# Side-chain preferences of an antibody Fv against an Asticcacaulis UPF0033 protein

The target is a UPF0033 domain-containing protein from Asticcacaulis, possibly represented here by a single domain. Its site consists mainly of β-strand residues, bordered by helix and loop.

Target sequence: MTNLTKYIVDARGHRCPVPTLRLRKRLEETSQGTVVILWVDDPMAKVDVPHFCNKNNYIITSFNFEGDFMTFAVTRSGAD

Starting Fv: VH: QVQLVQSGAEVKKPGSSVKVSCKASGGSFSNKGVSWVRQAPGQGLEWMGGIIQILDLTNYAQKFQGRVTITADESSAYMELSSLRSEDTAVYYCATSEGEPTMTLFDYWGQGTLVTVSS VL: DIQMTQSPSTLSASVGDRVTITCRASQNINDYLAWYQQKPGKAPNLLIYKASTLQTGVPSRFSGSGSGTEFTLTISSLQPDDLATYYCQQHLKFPTFGQGTKVEVK

This is the structural model for those sequences.
């Protein structure tokens, strides 16, 4: 496995709650100063991911639409 | 092509509030977000917070949490700062990103709004 | 918060000089670093993002390098139009800026 797959959470083909649960798991496994990139194609992700991040004090630093799927760049708040 | 035009300079008393507006001219705002950055006289730049309108997501710098409110509509953004004190004297900028989709880059800036807080 | 420290605070140089400004982050920001130019009375102008990517319309005499915690902005041949204050800014998390580097004519 490469370092790139460590920071990417591919949740395409999944619906709520799988994308946000996988995102949380990866954020808990990585250091505070890293960005995790969530790949998701659930149409509800534009609502679900921001809501989830707000509840958990995660920061969405970028959002992009890659045609068939969305990407969210997410980091923890950096309180640590 | 898009220009950000801010409301005019303001003089305020300590303890009051100010609301600064930012309007996209010649089109709409970036769909990626609008941030507010301030600069006290002779000082550096300080990010206050921002909004990603497409996600209905607002973020505030910890220093301003509880005193700042950032809102937006289709073509305008607003920043309201309450409980003003003399240290809040600064030029306030709105800024957006139109490049790679990050919410923390600022390639378009408003002209700035001077807010002076004095007794 | 990620603290950004620039060096030097003020730099005097002649037209045509190679100018180097450094920026240090208090923790690893990978390549999430931007450089801005600000002239008196004006808003900042984005020069570089992701440490080394030149913004559209910025002259090629500007370049950026670095990763991790140490970054450099280089102006290969200083022009009169380049007299300004320069700020680094990390864009990994909620933005924080360096204190600025004022470039003056010798």
């Amino acid at each position: 496995m490469t370092n790139l797959t460590k920071y990417i959470v591919d949740a395409r083909g999944h619906r709520c709650p799988v994308p946000t649960l996988r995102l949380r798991k990866r954020l808990e496994e990585t250091s505070q100063g890293t960005v995790v990139i969530l790949w998701v194609d659930d149409p509800m992700a534009k609502v679900d991911v921001p809501h989830f991040c707000n509840k958990n004090n995660y920061i969405i630093t970028s959002f992009n639409f890659e045609g068939d799927f969305m990407t969210f760049a997410v980091t923890r708040s950096g309180a640590d | 092509q898009v220009q950000l035009v801010q409301s005019g300079a303001e003089v305020k008393k300590p303890g009051s509030s100010v609301k600064v507006s930012c309007k996209a001219s010649g089109g709409s705002f970036s769909n990626k977000g609008v941030s507010w950055v301030r600069q006290a006289p002779g000082q550096g730049l300080e990010w206050m917070g921002g909004i990603i309108q497409i996600l209905d997501l607002t973020n505030y710098a910890q220093k301003f949490q509880g005193r700042v409110t950032i809102t937006a509509d289709e073509s305008s953004a607003y920043m309201e700062l309450s409980s003003l004190r003399s240290e809040d004297t600064a030029v306030y900028y709105c800024a957006t990103s139109e490049g790679e989709p990050t919410m923390t880059l600022f390639d378009y800036w408003g002209q700035g709004t001077l807010v002076t807080v004095s007794s | 918060d990620i603290q950004m420290t620039q060096s030097p605070s003020t730099l005097s140089a002649s037209v045509g000089d190679r100018v180097t400004i450094t920026c240090r982050a208090s923790q690893n920001i990978n390549d999430y670093l931007a450089w801005y130019q600000q002239k008196p009375g004006k808003a900042p102008n984005l020069l570089i993002y992701k440490a080394s990517t030149l913004q559209t319309g910025v002259p090629s005499r500007f370049s950026g390098s670095g990763s991790g915690t140490e970054f450099t902005l280089t102006i290969s041949s200083l022009q009169p139009d380049d007299l300004a204050t320069y700020y680094c800014q990390q864009h990994l998390k909620f933005p924080t800026f360096g204190q600025g580097t004022k470039v003056e004519v010798k």

Nothing here is measured in an assay; all structures and effects on binding are computed predictions. The prefixes H: and L: mark the antibody's heavy and light chains, and unprefixed residues belong to the target. Numbering is sequential along each chain. Each round modifies the best design so far, called the current lead.

## CDR-L3 and CDR-H2 beside Ile59 and Ile60

Round 1 makes the replacement L:F94D in CDR-L3, where the phenylalanine rests against Ile59. In this variant, predicted recognition of the target is far poorer than in the starting design, which remains the lead. The variant has no reliably modelled binding arrangement. Aspartate probably fails because it puts a charge beside a hydrophobic side chain that the ring had covered.

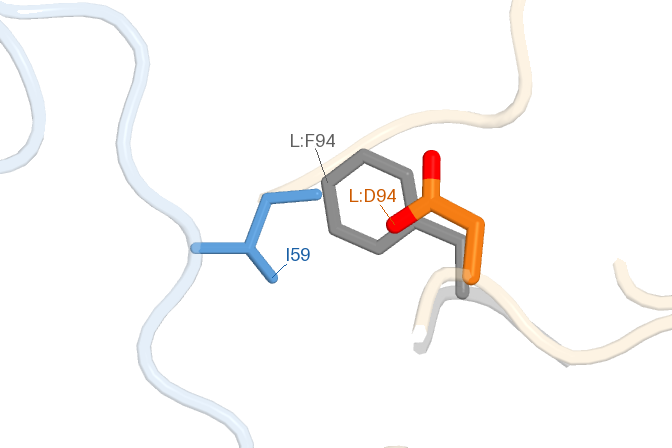
L:F94D beside Ile59, with the old side chain in gray, the new one in orange and the target in blue. Only one of the repeated predictions is pictured each time, with dashes for its possible hydrogen bonds; the text follows the consensus of the predictions, so the two can differ.

Round 2 introduces H:L57N in CDR-H2, replacing a leucine that contacts Ile60. The predicted outcome is a gain in binding, and the variant becomes the current lead. H:Asn57 only grazes Pro50, Asn54 and Ile60, while H:Leu55 now also reaches Ile60. A small amide may suit this partly polar spot, with the nearby leucine taking over the hydrophobic contact.

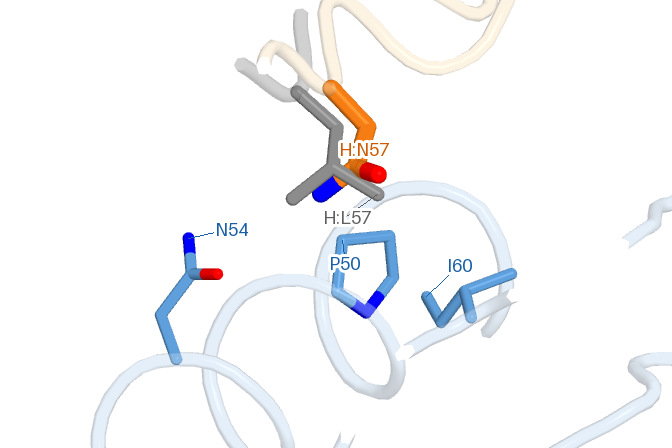
H:L57N with Pro50, Asn54 and Ile60.

## The Thr61–Phe65 strand and the Gly33 loop

Round 3 combines H:P101L, L:Y32F, L:L92F and L:F94Y. In CDR-H3, H:Pro101 lies against Phe63 and Asn64 and shares a backbone hydrogen bond with Phe63. L:Tyr32, L:Leu92 and L:Phe94 contact Val35, Gly33 and Ile59, respectively. Given these replacements, the variant is expected to fall far short of the current lead in binding. Its placement on the target is uncertain. An aromatic ring may crowd the Gly33 loop, but no single replacement can be blamed.

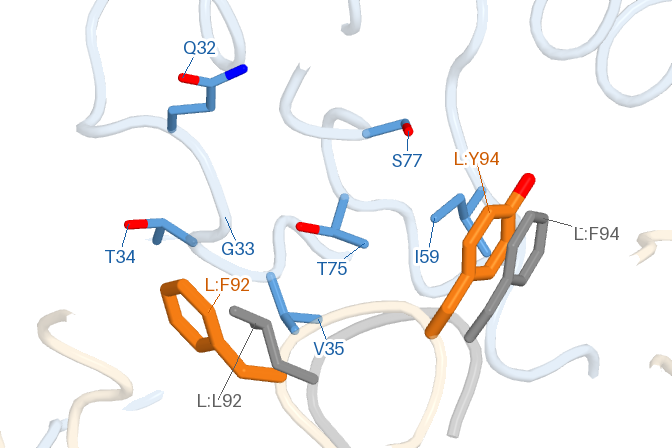
L:L92F and L:F94Y with the Gln32–Val35 loop, Ile59, Thr75 and Ser77.

Round 4 tests H:I52Y at a CDR-H2 isoleucine that sits against Ser62. The replacement makes predicted binding much weaker. No dependable complex emerges, possibly because the long, rigid tyrosine cannot fit where isoleucine meets the strand.

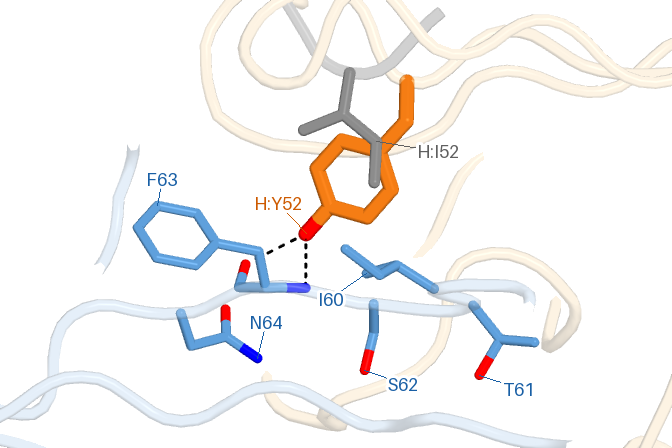
H:I52Y beside the strand from Ile60 to Asn64.

Round 5 joins H:L55F, L:N28T, L:L92Y and L:F94Y. H:Leu55 nestles among Lys46, Pro50, Ile60, Phe63 and Phe72. L:Asn28 skims Gly33, L:Leu92 rests on it, and L:Phe94 covers Ile59. In this variant, modelled recognition is far poorer than in the current lead, and the new contacts cannot be assigned. Phenylalanine may overfill the largely hydrophobic pocket between helix and strands, although the light-chain changes could equally be responsible.

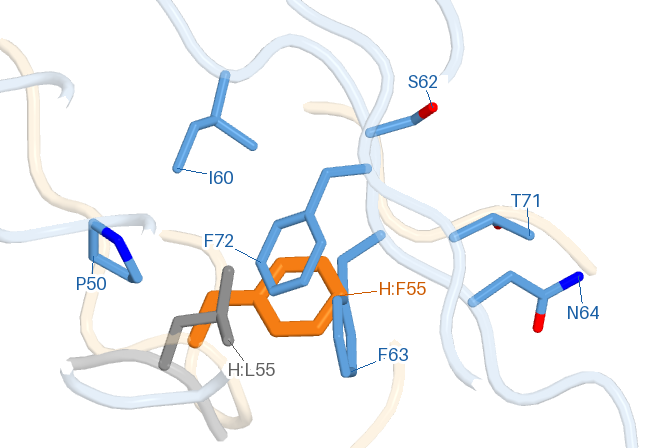
H:L55F, with the variant overlaid on the earlier design's pose, near Pro50, Ile60, Phe63 and Phe72.

Round 6 comprises H:I54A, H:L55W, H:T102D and H:T104E. H:Ile54 contacts Phe63 and Phe65, next to the H:Leu55 pocket. H:Thr102 hydrogen-bonds to the backbone of Thr61, and H:Thr104 leans on the same residue. The computed outcome is a large loss of binding, with no trustworthy docking geometry. Lost hydrophobic surface, an oversized tryptophan and carboxylates facing an uncharged strand are all plausible causes.

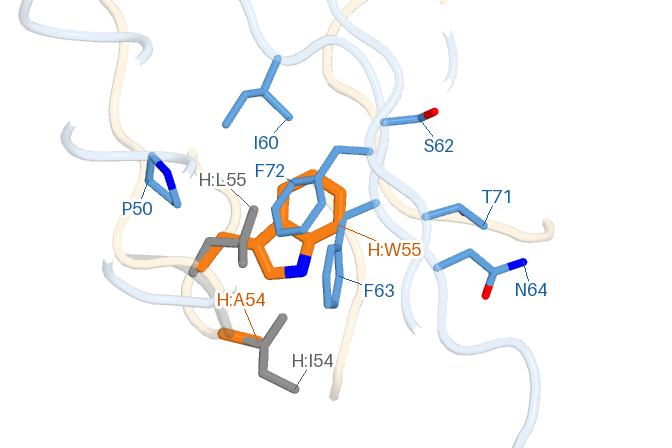
H:L55W and H:I54A, with the variant overlaid on the earlier design's pose, near Pro50, Ile60, Phe63 and Phe72.

Round 7 makes H:M103I in CDR-H3, where the methionine's backbone hydrogen-bonds to that of Thr61. Given this replacement, the variant is expected to roughly equal the current lead in binding, and methionine stays. Isoleucine keeps the same bond, which suggests that the main chain matters more here than the choice between these side chains.

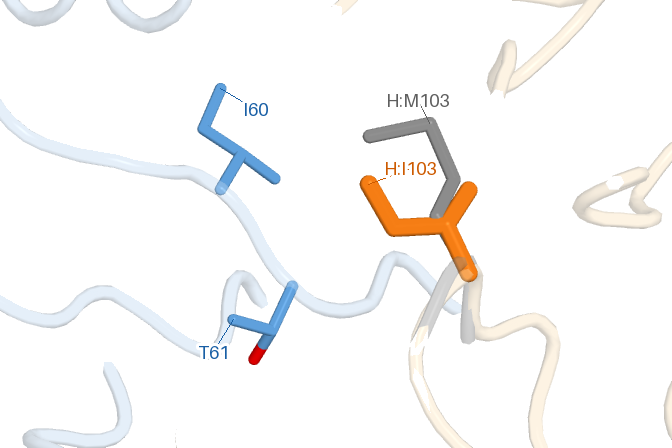
H:M103I with Ile60 and Thr61.

Round 8 places L:L92H at the CDR-L3 leucine resting on Gly33. The replacement makes predicted binding much weaker, and the Fv can no longer be positioned with confidence. Because glycine lets a partner approach the backbone closely, a rigid, polar ring may be hard to accommodate here.

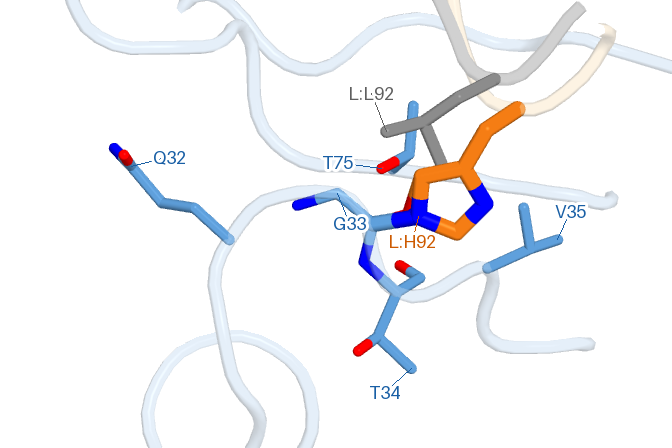
L:L92H with the Gln32–Val35 loop and Thr75.

Round 9 combines the reversion H:N57L with L:N30D, L:K93Q and L:F94Y. H:Asn57 lightly touches Pro50, Asn54 and Ile60, L:Asn30 hydrogen-bonds to the Gly33 backbone, and L:Phe94 covers Ile59. L:Lys93 runs along Ile59, Ser77 and Gly78 and bonds to the backbone of Arg76 and Ser77. In this variant, predicted recognition is far poorer than in the current lead, and no binding mode is resolved. Altered hydrogen-bond donors may contribute. L:F94Y is shared with the losses of rounds 3 and 5, which makes it suspect without isolating it.

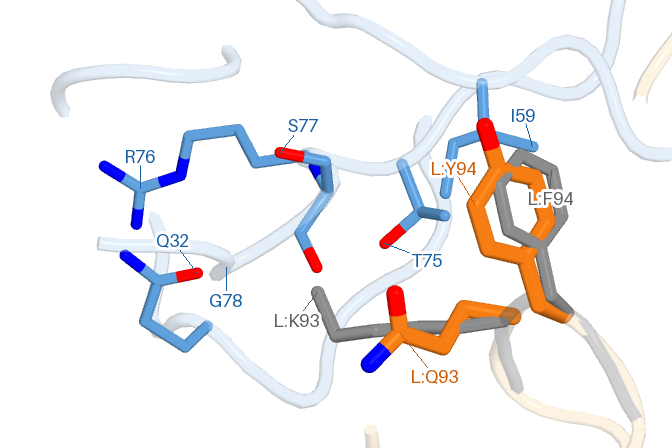
L:K93Q and L:F94Y, with the variant overlaid on the earlier design's pose, near Gln32, Ile59 and Thr75–Gly78.

## Around Phe63 and Phe65

Round 10 introduces H:N31F in CDR-H1, where asparagine contacts Phe65. The predicted outcome is a large loss of binding. Although aromatic rings can stack, H:Phe31 makes no persistent contact with the target, perhaps because it cannot occupy the smaller residue's place.

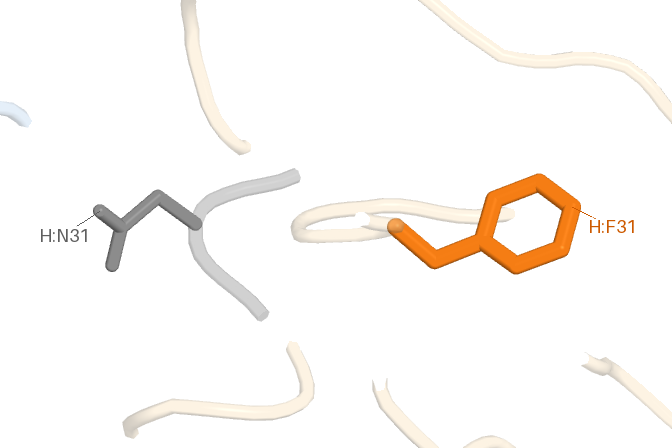
H:N31F, with the old binder overlaid on the new pose and no target residue near enough to draw.

Round 11 tests H:P101I at the proline that touches Phe63 and Asn64 and pairs with the Phe63 backbone. Given this replacement, the variant is expected to surpass the current lead in binding, and it is carried forward. H:Ile101 keeps the backbone bond and lies against both Phe63 and Phe65. The branched side chain probably covers this aromatic patch well enough to outweigh the accompanying loss of the bond between H:Met103 and Thr61.

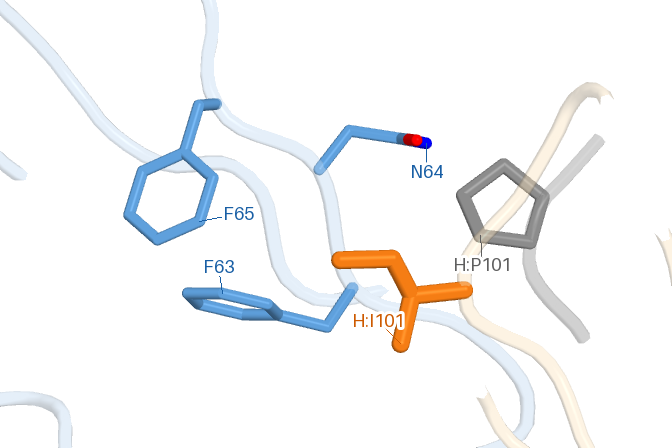
H:P101I with Phe63, Asn64 and Phe65.

Round 12 joins H:I54E, H:E100N, L:I29N and L:K93L. H:Ile54 contacts Phe63 and Phe65, H:Glu100 brushes Ser62 and Asn64, and L:Ile29 just reaches Gly33. L:Lys93 now touches Ile59 and hydrogen-bonds to Gln32 and the Arg76 backbone. Together the replacements make predicted binding much weaker. H:Glu54 keeps the aromatic contacts and adds a salt bridge to Lys46, while H:Asn100 bonds to Asn64. However, L:Asn29 has no stable contact, L:Leu93 meets only Thr75, and L:Asn30 loses its bond to Gly33. The new polar pairs may not repay the light-chain losses or the cost of a charge against aromatic rings.

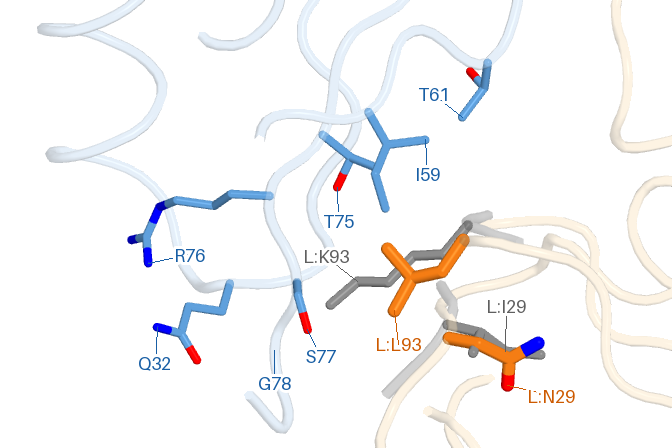
L:K93L and L:I29N with Gln32, Ile59, Thr61 and Thr75–Gly78.

Round 13 makes H:I54W alone, at the isoleucine on Phe63 and Phe65. In this variant, modelled recognition is poorer than in the current lead. Tryptophan touches both rings and extends to Lys46, so the contacts do not explain the loss; its bulk may simply fit less well.

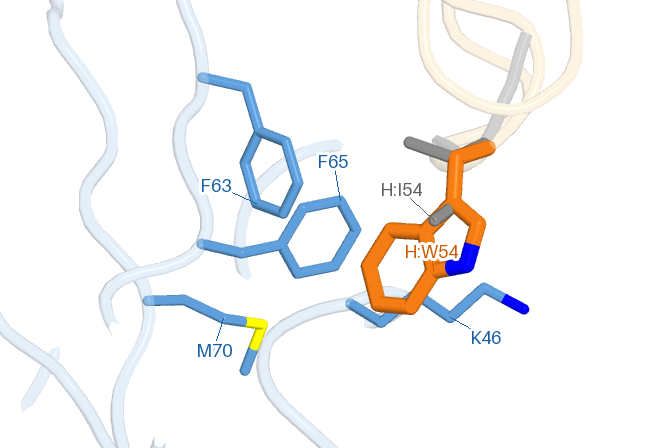
H:I54W with Lys46, Phe63, Phe65 and Met70.

## CDR-H3 and CDR-L3 around Thr61

Round 14 combines H:Q53P, H:M103I, L:L92A and L:K93T. H:Gln53 has no lasting target contact, and H:Met103 now only grazes Ile59, Ile60 and Thr61. L:Leu92 rests on Gly33, while L:Lys93 engages Gln32, Ile59 and Arg76. The predicted outcome is a gain in binding, and all four replacements enter the current lead. H:Ile103 sits against Thr61 and restores the backbone bond, while H:Pro53 stays out of contact. L:Ala92 lightly touches Gly33 and Val35, and both it and L:Thr93 skim Thr61 and Thr75. H:Asn57 gains a hydrogen bond to Asn54, whereas L:Asn30 loses its bond to Gly33. Smaller CDR-L3 side chains and a stiffer CDR-H2 may let the Fv settle onto the strand. The credit belongs to the set, particularly as H:M103I alone is neutral in round 7.

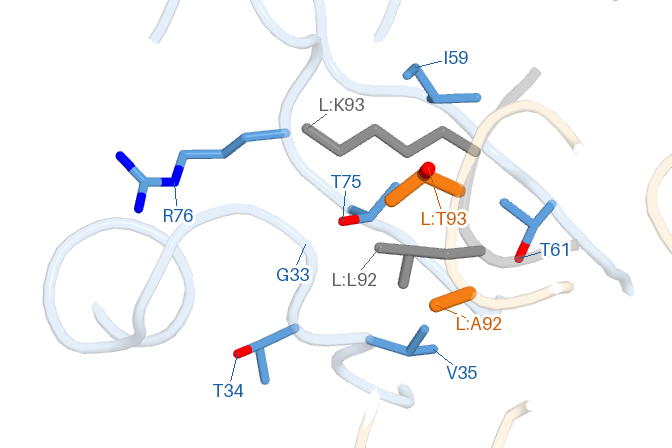
L:K93T and L:L92A with Gly33, Val35, Ile59, Thr61 and Thr75.

Round 15 tests H:T104V at the threonine lying against Thr61. The replacement makes predicted binding essentially no different, so threonine is retained. The similarly shaped valine keeps the contact, suggesting that the hydroxyl is dispensable. A new hydrogen bond from H:Thr102 to Ser62 brings no evident net benefit.

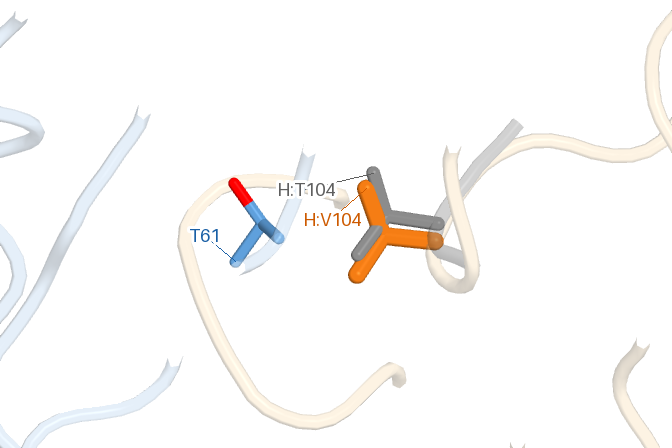
H:T104V with Thr61.

## The whole interface

The best design is that of round 14, which carries H:Q53P, H:L57N, H:P101I, H:M103I, L:L92A and L:K93T. It is predicted to bind far better than the starting Fv, and its interface is modelled with confidence.

Final Fv: VH: QVQLVQSGAEVKKPGSSVKVSCKASGGSFSNKGVSWVRQAPGQGLEWMGGIIPILDNTNYAQKFQGRVTITADESSAYMELSSLRSEDTAVYYCATSEGEITITLFDYWGQGTLVTVSS VL: DIQMTQSPSTLSASVGDRVTITCRASQNINDYLAWYQQKPGKAPNLLIYKASTLQTGVPSRFSGSGSGTEFTLTISSLQPDDLATYYCQQHATFPTFGQGTKVEVK

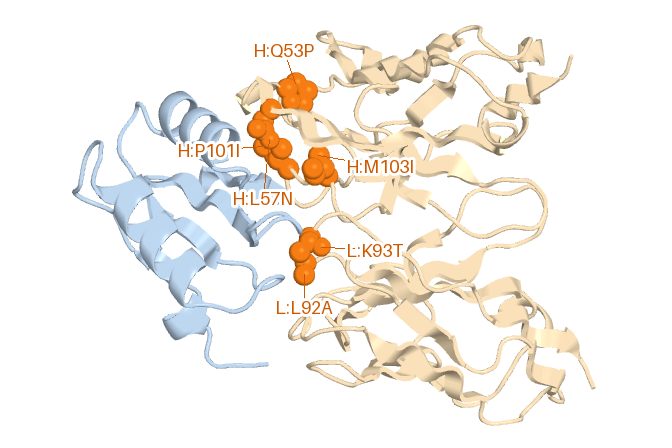
The final complex, with the target in pale blue, the binder in pale orange and side chains that differ from the start as orange spheres.

The predictions favor a binder whose CDR-H3 pairs with the target strand. H:Ile101 and H:Ile103 form backbone bonds with Phe63 and Thr61, and H:Thr102 also bonds to the Thr61 backbone. Either threonine or valine serves at H:104. Around this pairing, they favor medium-sized aliphatic side chains: H:Ile54 and H:Ile101 on the aromatic patch, H:Leu55 in the pocket between helix and strands, and isoleucine over tyrosine at H:52. Asparagine suits H:57, beside Asn54.

On the light chain, the favored arrangement keeps L:Phe94 on Ile59 and L:Tyr32 on Val35. It has small residues at L:92 and L:93, although these are supported only as part of a combination. The predictions argue against aspartate facing Ile59, and against the ring side chains tried at H:31, H:52, H:54 and L:92, each of which lowers computed binding on its own.